The target is antibiotic biosynthesis monooxygenase from Nitrosocosmicus.

Target sequence: MSTPNNQVRVIVLINAKEGKKQELLDLFMPLINPPRKREGNISYTFNSSIEDPNELLFDEVWESKEAYDKHYNSQESVELRAKVQNLVSKPIEFKLFREITAS

Starting antibody Fv, with heavy (HC) and light (LC) chains each numbered sequentially: VH: QVQLQESGAEVMKPGASVKISCKATGYTESYGYYEWMKQRPGGGLEYIGEIVPYNGYIYYNEKFKGKATFTADTSSNTAYMQLSSLTSEDSAVYYCARSDYNGTYWGQGTTLTVSS VL: DIELTQSPATLSVTPGDSVSLSCRASQSVSWLLHWYQQKSHEPPRLLIKYTSSRQSGIPSRFSGSGSGTDFTLSINSVETEDFGMYFCGQSYNELKTFGGGTKLEIK

This is the structural model for those sequences.
């Protein structure tokens, strides 16, 4: 188990084209349960925006940036990004954070 | 290149137990997961389940609960499947497969014959 | 259980022919459908993963397509080494299942 200071949180913002949200959900839903198989993954949740019905978000926590990079560059991830590129209204955003903790 | 080597063929009596090994060699990271499949003569593949050594996750096909038990030794890159209370219905070829970010690789198969 | 139905059960062809093998799922498996080749007395070999992604070392004459419930493996200009059994398999849920297979044999 990594220390909290090595962990990264990844926020992935996805904006569906009008009428394409269900297609995106169908592509992403099978991935929700298998995150336990991803080496270095601590959590992996998929969320719908309350404020914008076409906005979706992955909230991921990884043991390290290296673990996330391996996931990001995996065949599964590359194939998924290729499948979704024509279903989104703008480029998907990937933002990496470190937790700020009280020490 | 990753290679999987399963333990050799087994001839067993009804009621016995057998433990099949699946050793990964070549360049491997300490991640990935193993899956087990059963194939009877002339039949298709049947999924037994999987083990993820990194985090301890195990899934068993309901049909094999109580029959199959998975373990793994990450230091030797070896997965194990034990089959208990053998019957003639357990006679088959058993395959392991390992998947990681580099791909999926299959073992050569272990033939199990259960006869009285 | 998600049932995968492959058709035809047997496909008799001459080398050089192009063929398509069908796999139909009893419910959507999205894009998580894979194709395997198994020759006599050999383990299965993964050909195509994620509907259409050809694995390393697999000749370009193999291609996959489809989505949801209907999937196709195409072999353009069958070679003598291609004869054998072909299975589809799904990884949509934890209980993975496989089709019954299509035998590709020489006419």
């Amino acid at each position: 188990m990594s220390t909290p200071n090595n962990q990264v949180r990844v926020i992935v913002l996805i904006n569906a084209k009008e009428g394409k949200k269900q297609e995106l959900l169908d592509l992403f839903m099978p991935l929700i349960n298998p995150p336990r198989k991803r080496e270095g993954n601590i959590s992996y949740t998929f969320n719908s925006s309350i404020e914008d019905p076409n906005e979706l978000l992955f909230d991921e926590v990884w043991e390290s940036k290296e673990a996330y990079d391996k996931h990001y560059n995996s065949q599964e991830s590359v194939e998924l990004r290729a499948k979704v590129q024509n279903l989104v209204s703008k480029p998907i955003e990937f933002k990496l954070f470190r937790e700020i903790t009280a020490s | 290149q990753v290679q999987l080597q399963e333990s050799g063929a087994e001839v067993m009596k009804p009621g016995a137990s057998v433990k099949i090994s699946c050793k990964a060699t070549g360049y491997t990271e300490s991640y990935g997961y193993y899956e087990w499949m059963k194939q009877r003569p002339g039949g298709g593949l049947e999924y037994i389940g999987e083990i993820v050594p990194y985090n301890g996750y195990i899934y068993y096909n309901e049909k094999f609960k109580g029959k199959a038990t998975f373990t793994a030794d990450t230091s030797s890159n070896t997965a194990y499947m034990q089959l208990s209370s053998l019957t003639s219905e357990d006679s088959a070829v058993y395959y392991c497969a390992r998947s990681d970010y580099n791909g999926t690789y299959w073992g050569q198969g272990t033939t199990l014959t259960v006869s009285s | 259980d998600i049932e995968l139905t492959q058709s035809p059960a047997t496909l008799s062809v001459t080398p050089g022919d192009s063929v398509s093998l069908s796999c139909r799922a009893s419910q959507s498996v999205s894009w998580l459908l894979h194709w395997y080749q198994q020759k006599s007395h050999e383990p299965p070999r993964l050909l195509i993963k994620y509907t259409s992604s050809r694995q390393s070392g697999i000749p370009s004459r193999f291609s996959g397509s489809g989505s949801g419930t209907d999937f196709t493996l195409s072999i353009n200009s069958v070679e003598t080494e291609d004869f054998g059994m072909y299975f589809c398999g799904q990884s949509y849920n934890e209980l993975k299942t496989f089709g019954g297979g299509t035998k590709l044999e020489i006419k």

All structures and binding effects here are computed, not measured.

The first mutant is HC N102D, at a CDR-H3 position with no consistent target contact. The modelled interface improves, making this the current lead. The aspartate makes no consistent contact either. Elsewhere, HC E50 packs against target K37 and HC Y54 gains a hydrogen bond to the target G40 backbone, while HC E29 loses its salt bridge to target K70. These mixed shifts don't clearly explain the gain.

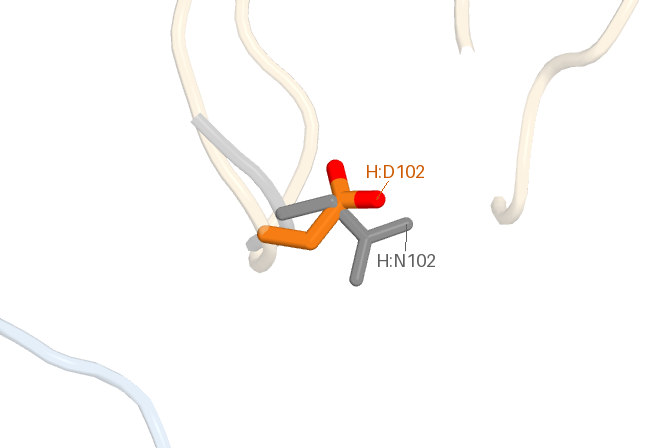
HC N102D, old side chain in gray and new in orange, with no target residue (blue in close-ups) near enough to draw. Here and below, any dashes link polar atoms that lie close in one sampled model; the discussion ignores those that don't recur across predictions.

LC W31M/L32I/E94W replaces a tryptophan lying against target L31, E76, E79, L80 and K83, a leucine on target P30 and L31, and a glutamate paired with target K37. Predicted affinity decreases sharply, and the antibody can't be placed reliably. Losing a broad aromatic surface and a salt bridge together is a plausible cause.

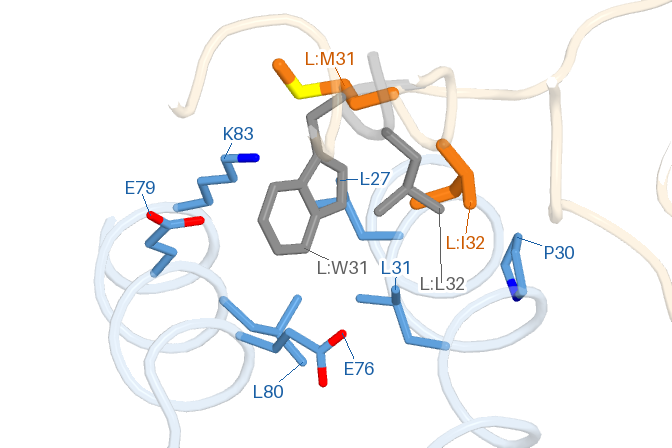
LC W31M/L32I with target L27, P30, L31, E76, E79, L80 and K83.

LC S30D/S53G changes two serines: the first grazes target D26 and L27, and the second hydrogen-bonds to target E79. The modelled interaction gets much weaker, with no dependable binding geometry. The aspartate may be repelled by target D26, and glycine has no hydroxyl to offer, but their effects can't be separated.

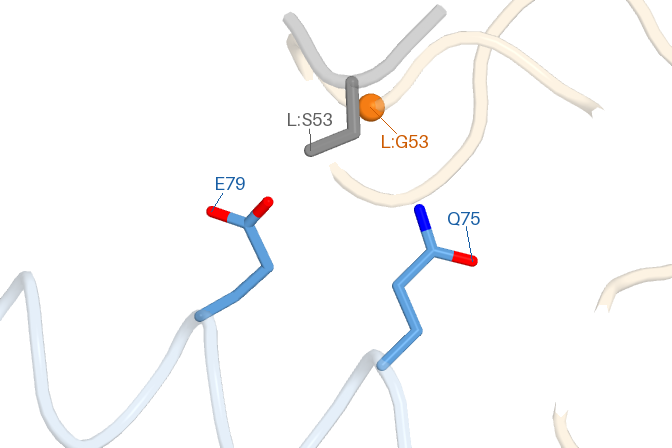
LC S53G, overlaid on the earlier design's pose, with target Q75 and E79.

In HC N55T with LC K49E, the outgoing asparagine hydrogen-bonds to the target R36 backbone, and the framework lysine just reaches target Q75. The modelled interface deteriorates badly. Threonine only brushes target R36, and HC Y54 loses its bond to target G40. The glutamate remains marginal to target Q75, though its charge may be unwelcome near the acidic target residues E76 and E79.

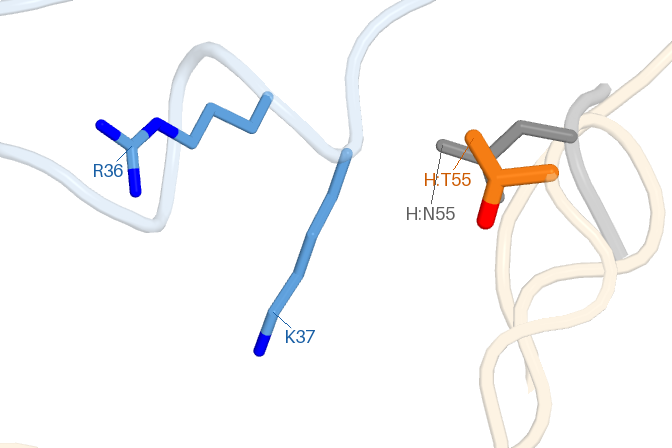
HC N55T beside target R36 and K37.

HC S30T/Y54E/N55D involves a serine whose backbone bonds to target E39, a tyrosine contacting target E39, G40 and E63, and that same asparagine. There is a large decrease in predicted affinity, and no trustworthy complex to inspect. The likely trouble is that two new carboxylates face a region already carrying target E39 and E63.

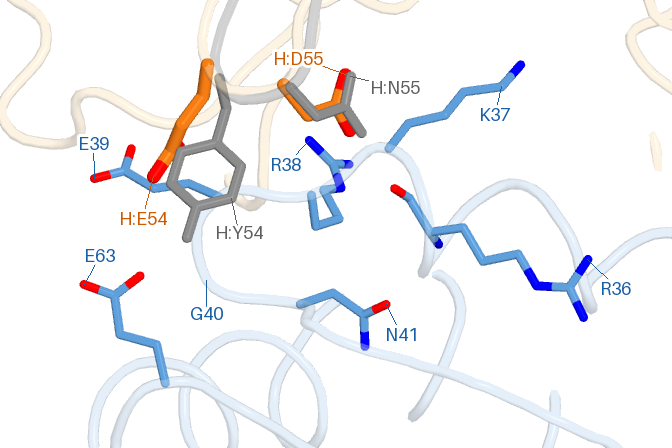
HC Y54E/N55D, overlaid on the earlier design's pose, with target R36 through N41 and E63.

HC D100W swaps out a CDR-H3 aspartate in light contact with target R38. The modelled interaction gets weaker. Tryptophan finds no stable partner, and HC Y54 loses hold of target G40, although some packing appears elsewhere. The aspartate may have offered a loose attraction to the arginine that bulk cannot replace.

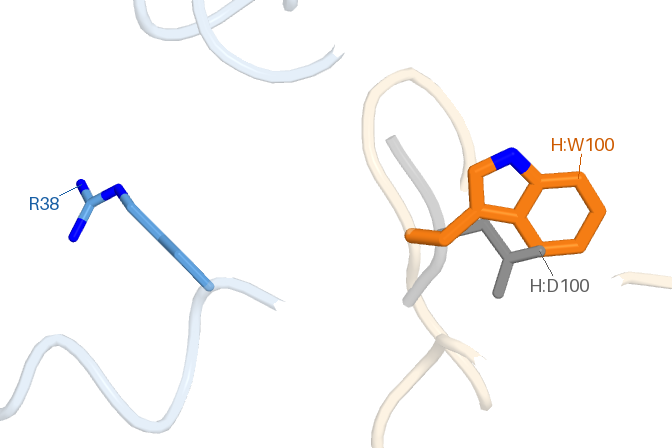
HC D100W with target R38.

Next is HC T28R/Y31Q/Y101L. The threonine has no regular partner, HC Y31 rests on target E39 and bonds to it through its own backbone, and HC Y101 sits against target R38, K70, H71 and S74. Predicted affinity decreases. Arginine stays unengaged and glutamine preserves the old contacts, but leucine misses target H71 and S74. That lost coverage is the most visible suspect.

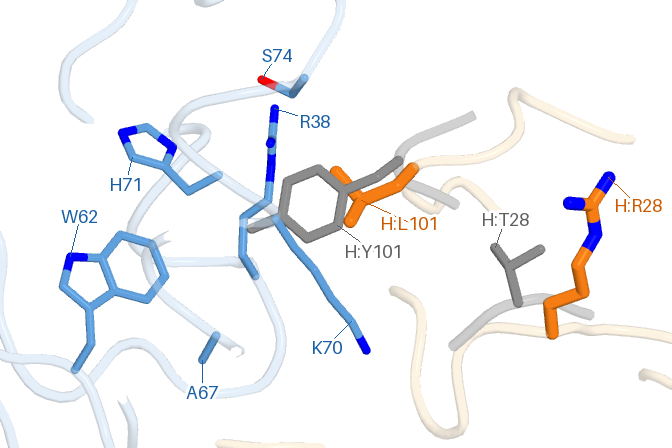
HC T28R/Y101L with target R38, W62, A67, K70, H71 and S74.

HC S30R with LC W31V/Y50E alters the serine backbone-bonded to target E39, the tryptophan spanning target L31 and the E76 to K83 helical stretch, and a tyrosine on target E76. The modelled interface deteriorates severely, leaving the docking uncertain. Valine is probably too small to stand in for tryptophan, and glutamate would face a like charge.

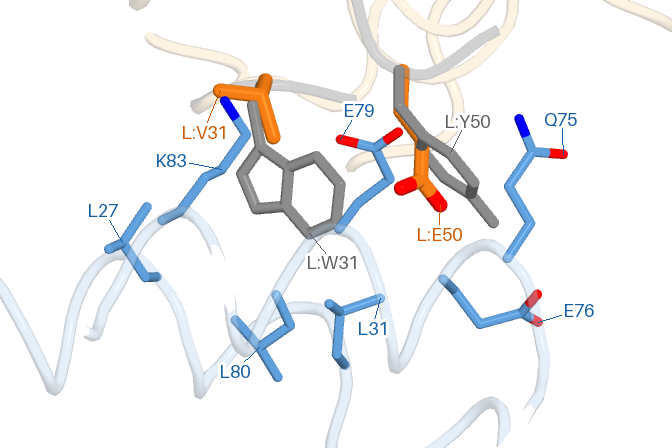
LC W31V/Y50E, overlaid on the earlier design's pose, with target L27, L31, Q75, E76, E79, L80 and K83.

HC Y31P with LC S30N replaces the tyrosine on target E39 and the serine skimming target D26 and L27. The modelled interaction becomes far weaker, and no convincing arrangement emerges. Proline lacks an amide hydrogen and restricts loop shape, so it may disrupt the backbone bond to target E39. The LC substitution could contribute too.

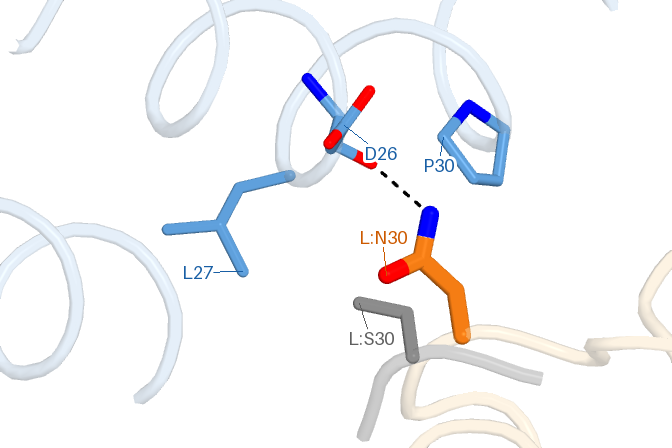
LC S30N near target D26, L27 and P30.

HC Y31S/V52I changes that tyrosine again, along with a valine touching target K37. Predicted affinity decreases relative to the current lead. Serine still contacts and hydrogen-bonds to target E39, and isoleucine still meets target K37, but HC N55 loses its bond to target R36. Perhaps the larger isoleucine nudges CDR-H2, or serine supplies too little surface.

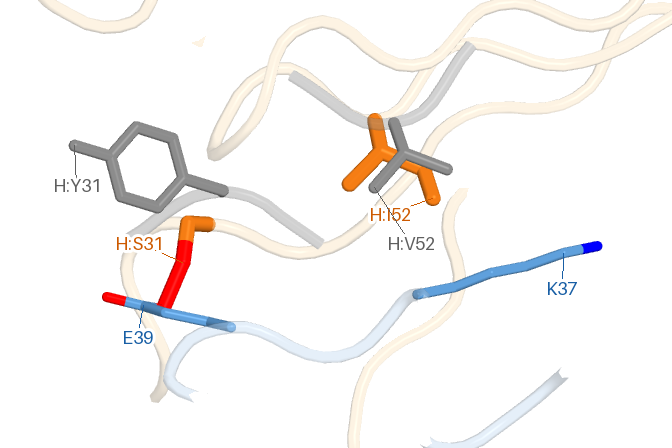
HC Y31S/V52I with target K37 and E39.

HC N55K/G103I with LC Y50L replaces the asparagine bonded to target R36, a glycine with no lasting contact, and the tyrosine on target E76. The modelled interface improves greatly, and all three substitutions join HC N102D in the current lead. Lysine lies along target K37 and bonds to the target N41 backbone. Leucine covers target Q75, E76 and E79, while isoleucine stays out of regular contact. LC W31 also gains a hydrogen bond to target E79, and HC E29 regains its salt bridge. Lysine's reach and leucine's fit against the helix are both plausible contributors.

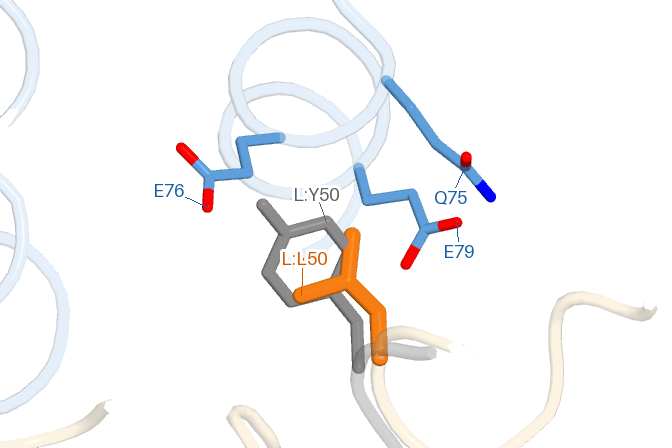
LC Y50L with target Q75, E76 and E79.

HC Y54Q/S99N takes out a tyrosine that now packs against target R38 and E39 and bonds to the backbone of target K37 and E39, plus an unengaged serine. Predicted affinity increases, so both substitutions are kept. Glutamine makes no persistent contact, but asparagine hydrogen-bonds to target R38 through both backbone and side chain. HC Y31 now bonds to the backbone of target K37, R38 and E39. It seems to take over the departed tyrosine's job, which may explain why that loss is tolerated.

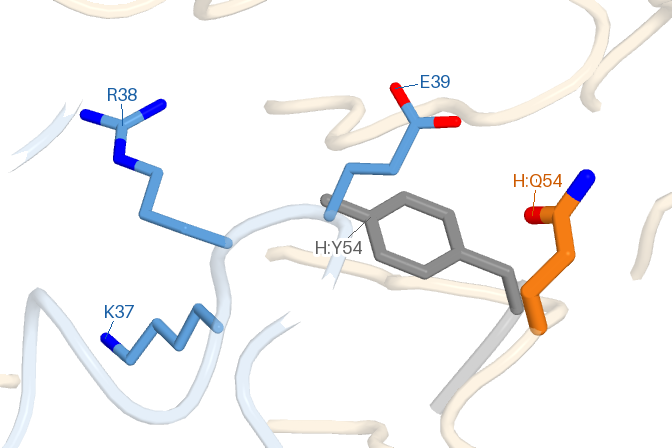
HC Y54Q with target K37, R38 and E39.

In HC Y101Q/D102N with LC Y92L, the original HC tyrosine contacts target R38, K70, H71 and S74. The aspartate by now touches target S74 and Q75 and bonds to the latter's backbone, and the LC tyrosine rests on target P30. The modelled interaction gets weaker. Leucine retains target P30, and asparagine retains target Q75 but not S74. Glutamine reaches only target R38 and K70, as leucine did at HC 101, again suggesting that the ring is needed to span this patch.

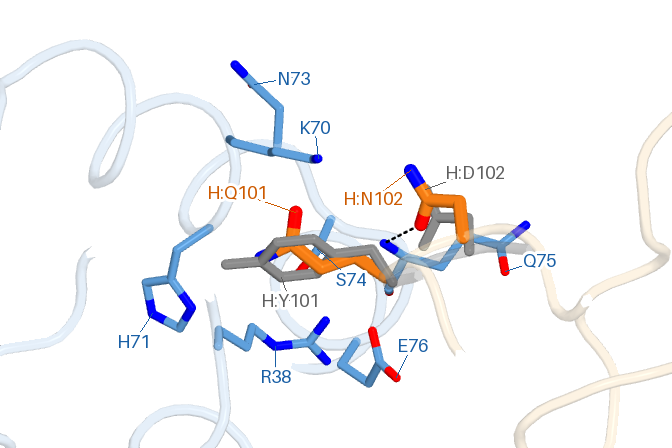
HC Y101Q/D102N with target R38, K70, H71 and N73 through E76.

HC Y33F/Y57Q with LC S53A changes a tyrosine on target K37 and R38, another on target K37, and a serine now hydrogen-bonded to target Q75. The modelled interface deteriorates. Phenylalanine keeps only target K37, glutamine disengages, and alanine cannot make the serine's bond. HC Y31 also loses its bonds to target K37 and R38. Several small losses probably add up.

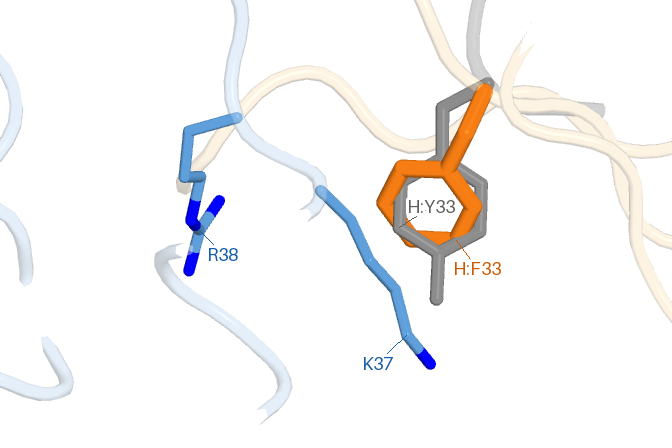
HC Y33F with target K37 and R38.

HC K55N restores the starting residue in place of a lysine that now bonds to the backbone of target R38 and N41. Predicted affinity decreases, so the lysine stays. Asparagine returns to the target R36 backbone, and HC Y31 loses its bonds to target K37 and E39, though some contacts return elsewhere. This single substitution shows that lysine contributes in this background, possibly by holding the target loop where HC Y31 can engage it.

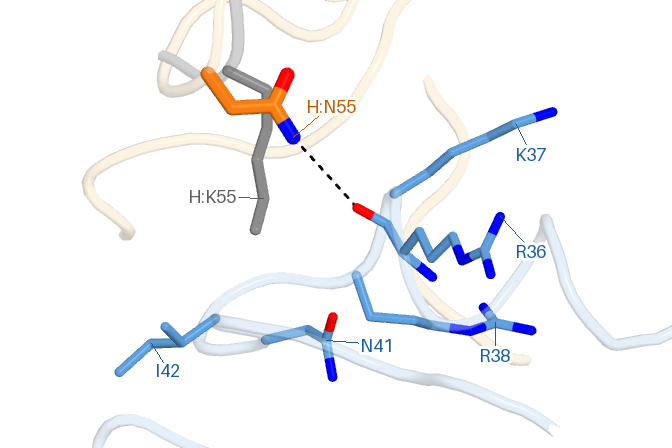
HC K55N with target R36, K37, R38, N41 and I42.

The best design carries HC Y54Q/N55K/S99N/N102D/G103I and LC Y50L. Its modelled interaction is much stronger than the starting design's, and its interface is predicted with confidence.

Final sequence: VH: QVQLQESGAEVMKPGASVKISCKATGYTESYGYYEWMKQRPGGGLEYIGEIVPQKGYIYYNEKFKGKATFTADTSSNTAYMQLSSLTSEDSAVYYCARNDYDITYWGQGTTLTVSS VL: DIELTQSPATLSVTPGDSVSLSCRASQSVSWLLHWYQQKSHEPPRLLIKLTSSRQSGIPSRFSGSGSGTDFTLSINSVETEDFGMYFCGQSYNELKTFGGGTKLEIK

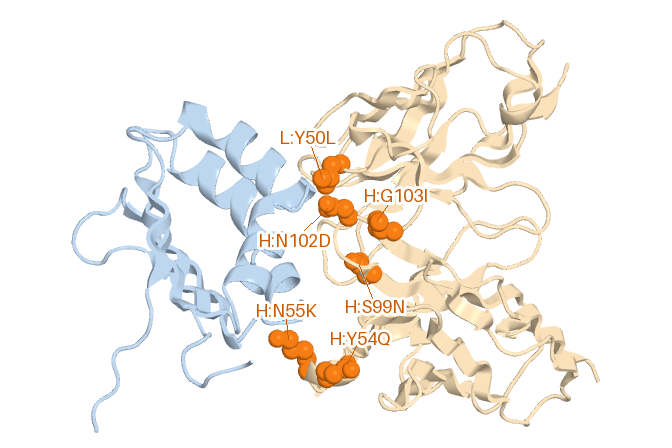
The whole final complex, target in pale blue and antibody in pale orange, with substituted side chains as orange spheres.

The predictions favor a binder that meets the target's K37 to N41 segment with hydrogen bonds, many of them to backbone. That means tyrosine at HC 31, lysine at HC 55 and asparagine at HC 99. Around target K37, HC Y33 and Y57 provide aromatic packing, while HC E50 and LC E94 supply salt bridges.

Along the target's K70 to K83 stretch, the favored residues are tyrosine at HC 101, aspartate at HC 102, leucine at LC 50 and a hydrogen-bonding serine at LC 53. Tryptophan at LC 31 links that surface to target L27 and L31, with LC L32 and Y92 covering target P30. Among the retained substitutions, only those at HC 55 and 102 were tested alone, so the other preferences are less certain.

The predictions argue against adding carboxylates near target D26, E39, E63 or E76, putting proline at HC 31 or tryptophan at HC 100, and shrinking the rings at LC 31 and HC 101. Not every aromatic is needed, however: the tyrosines at HC 54 and LC 50 can go when the replacement or a neighbor covers the same part of the target.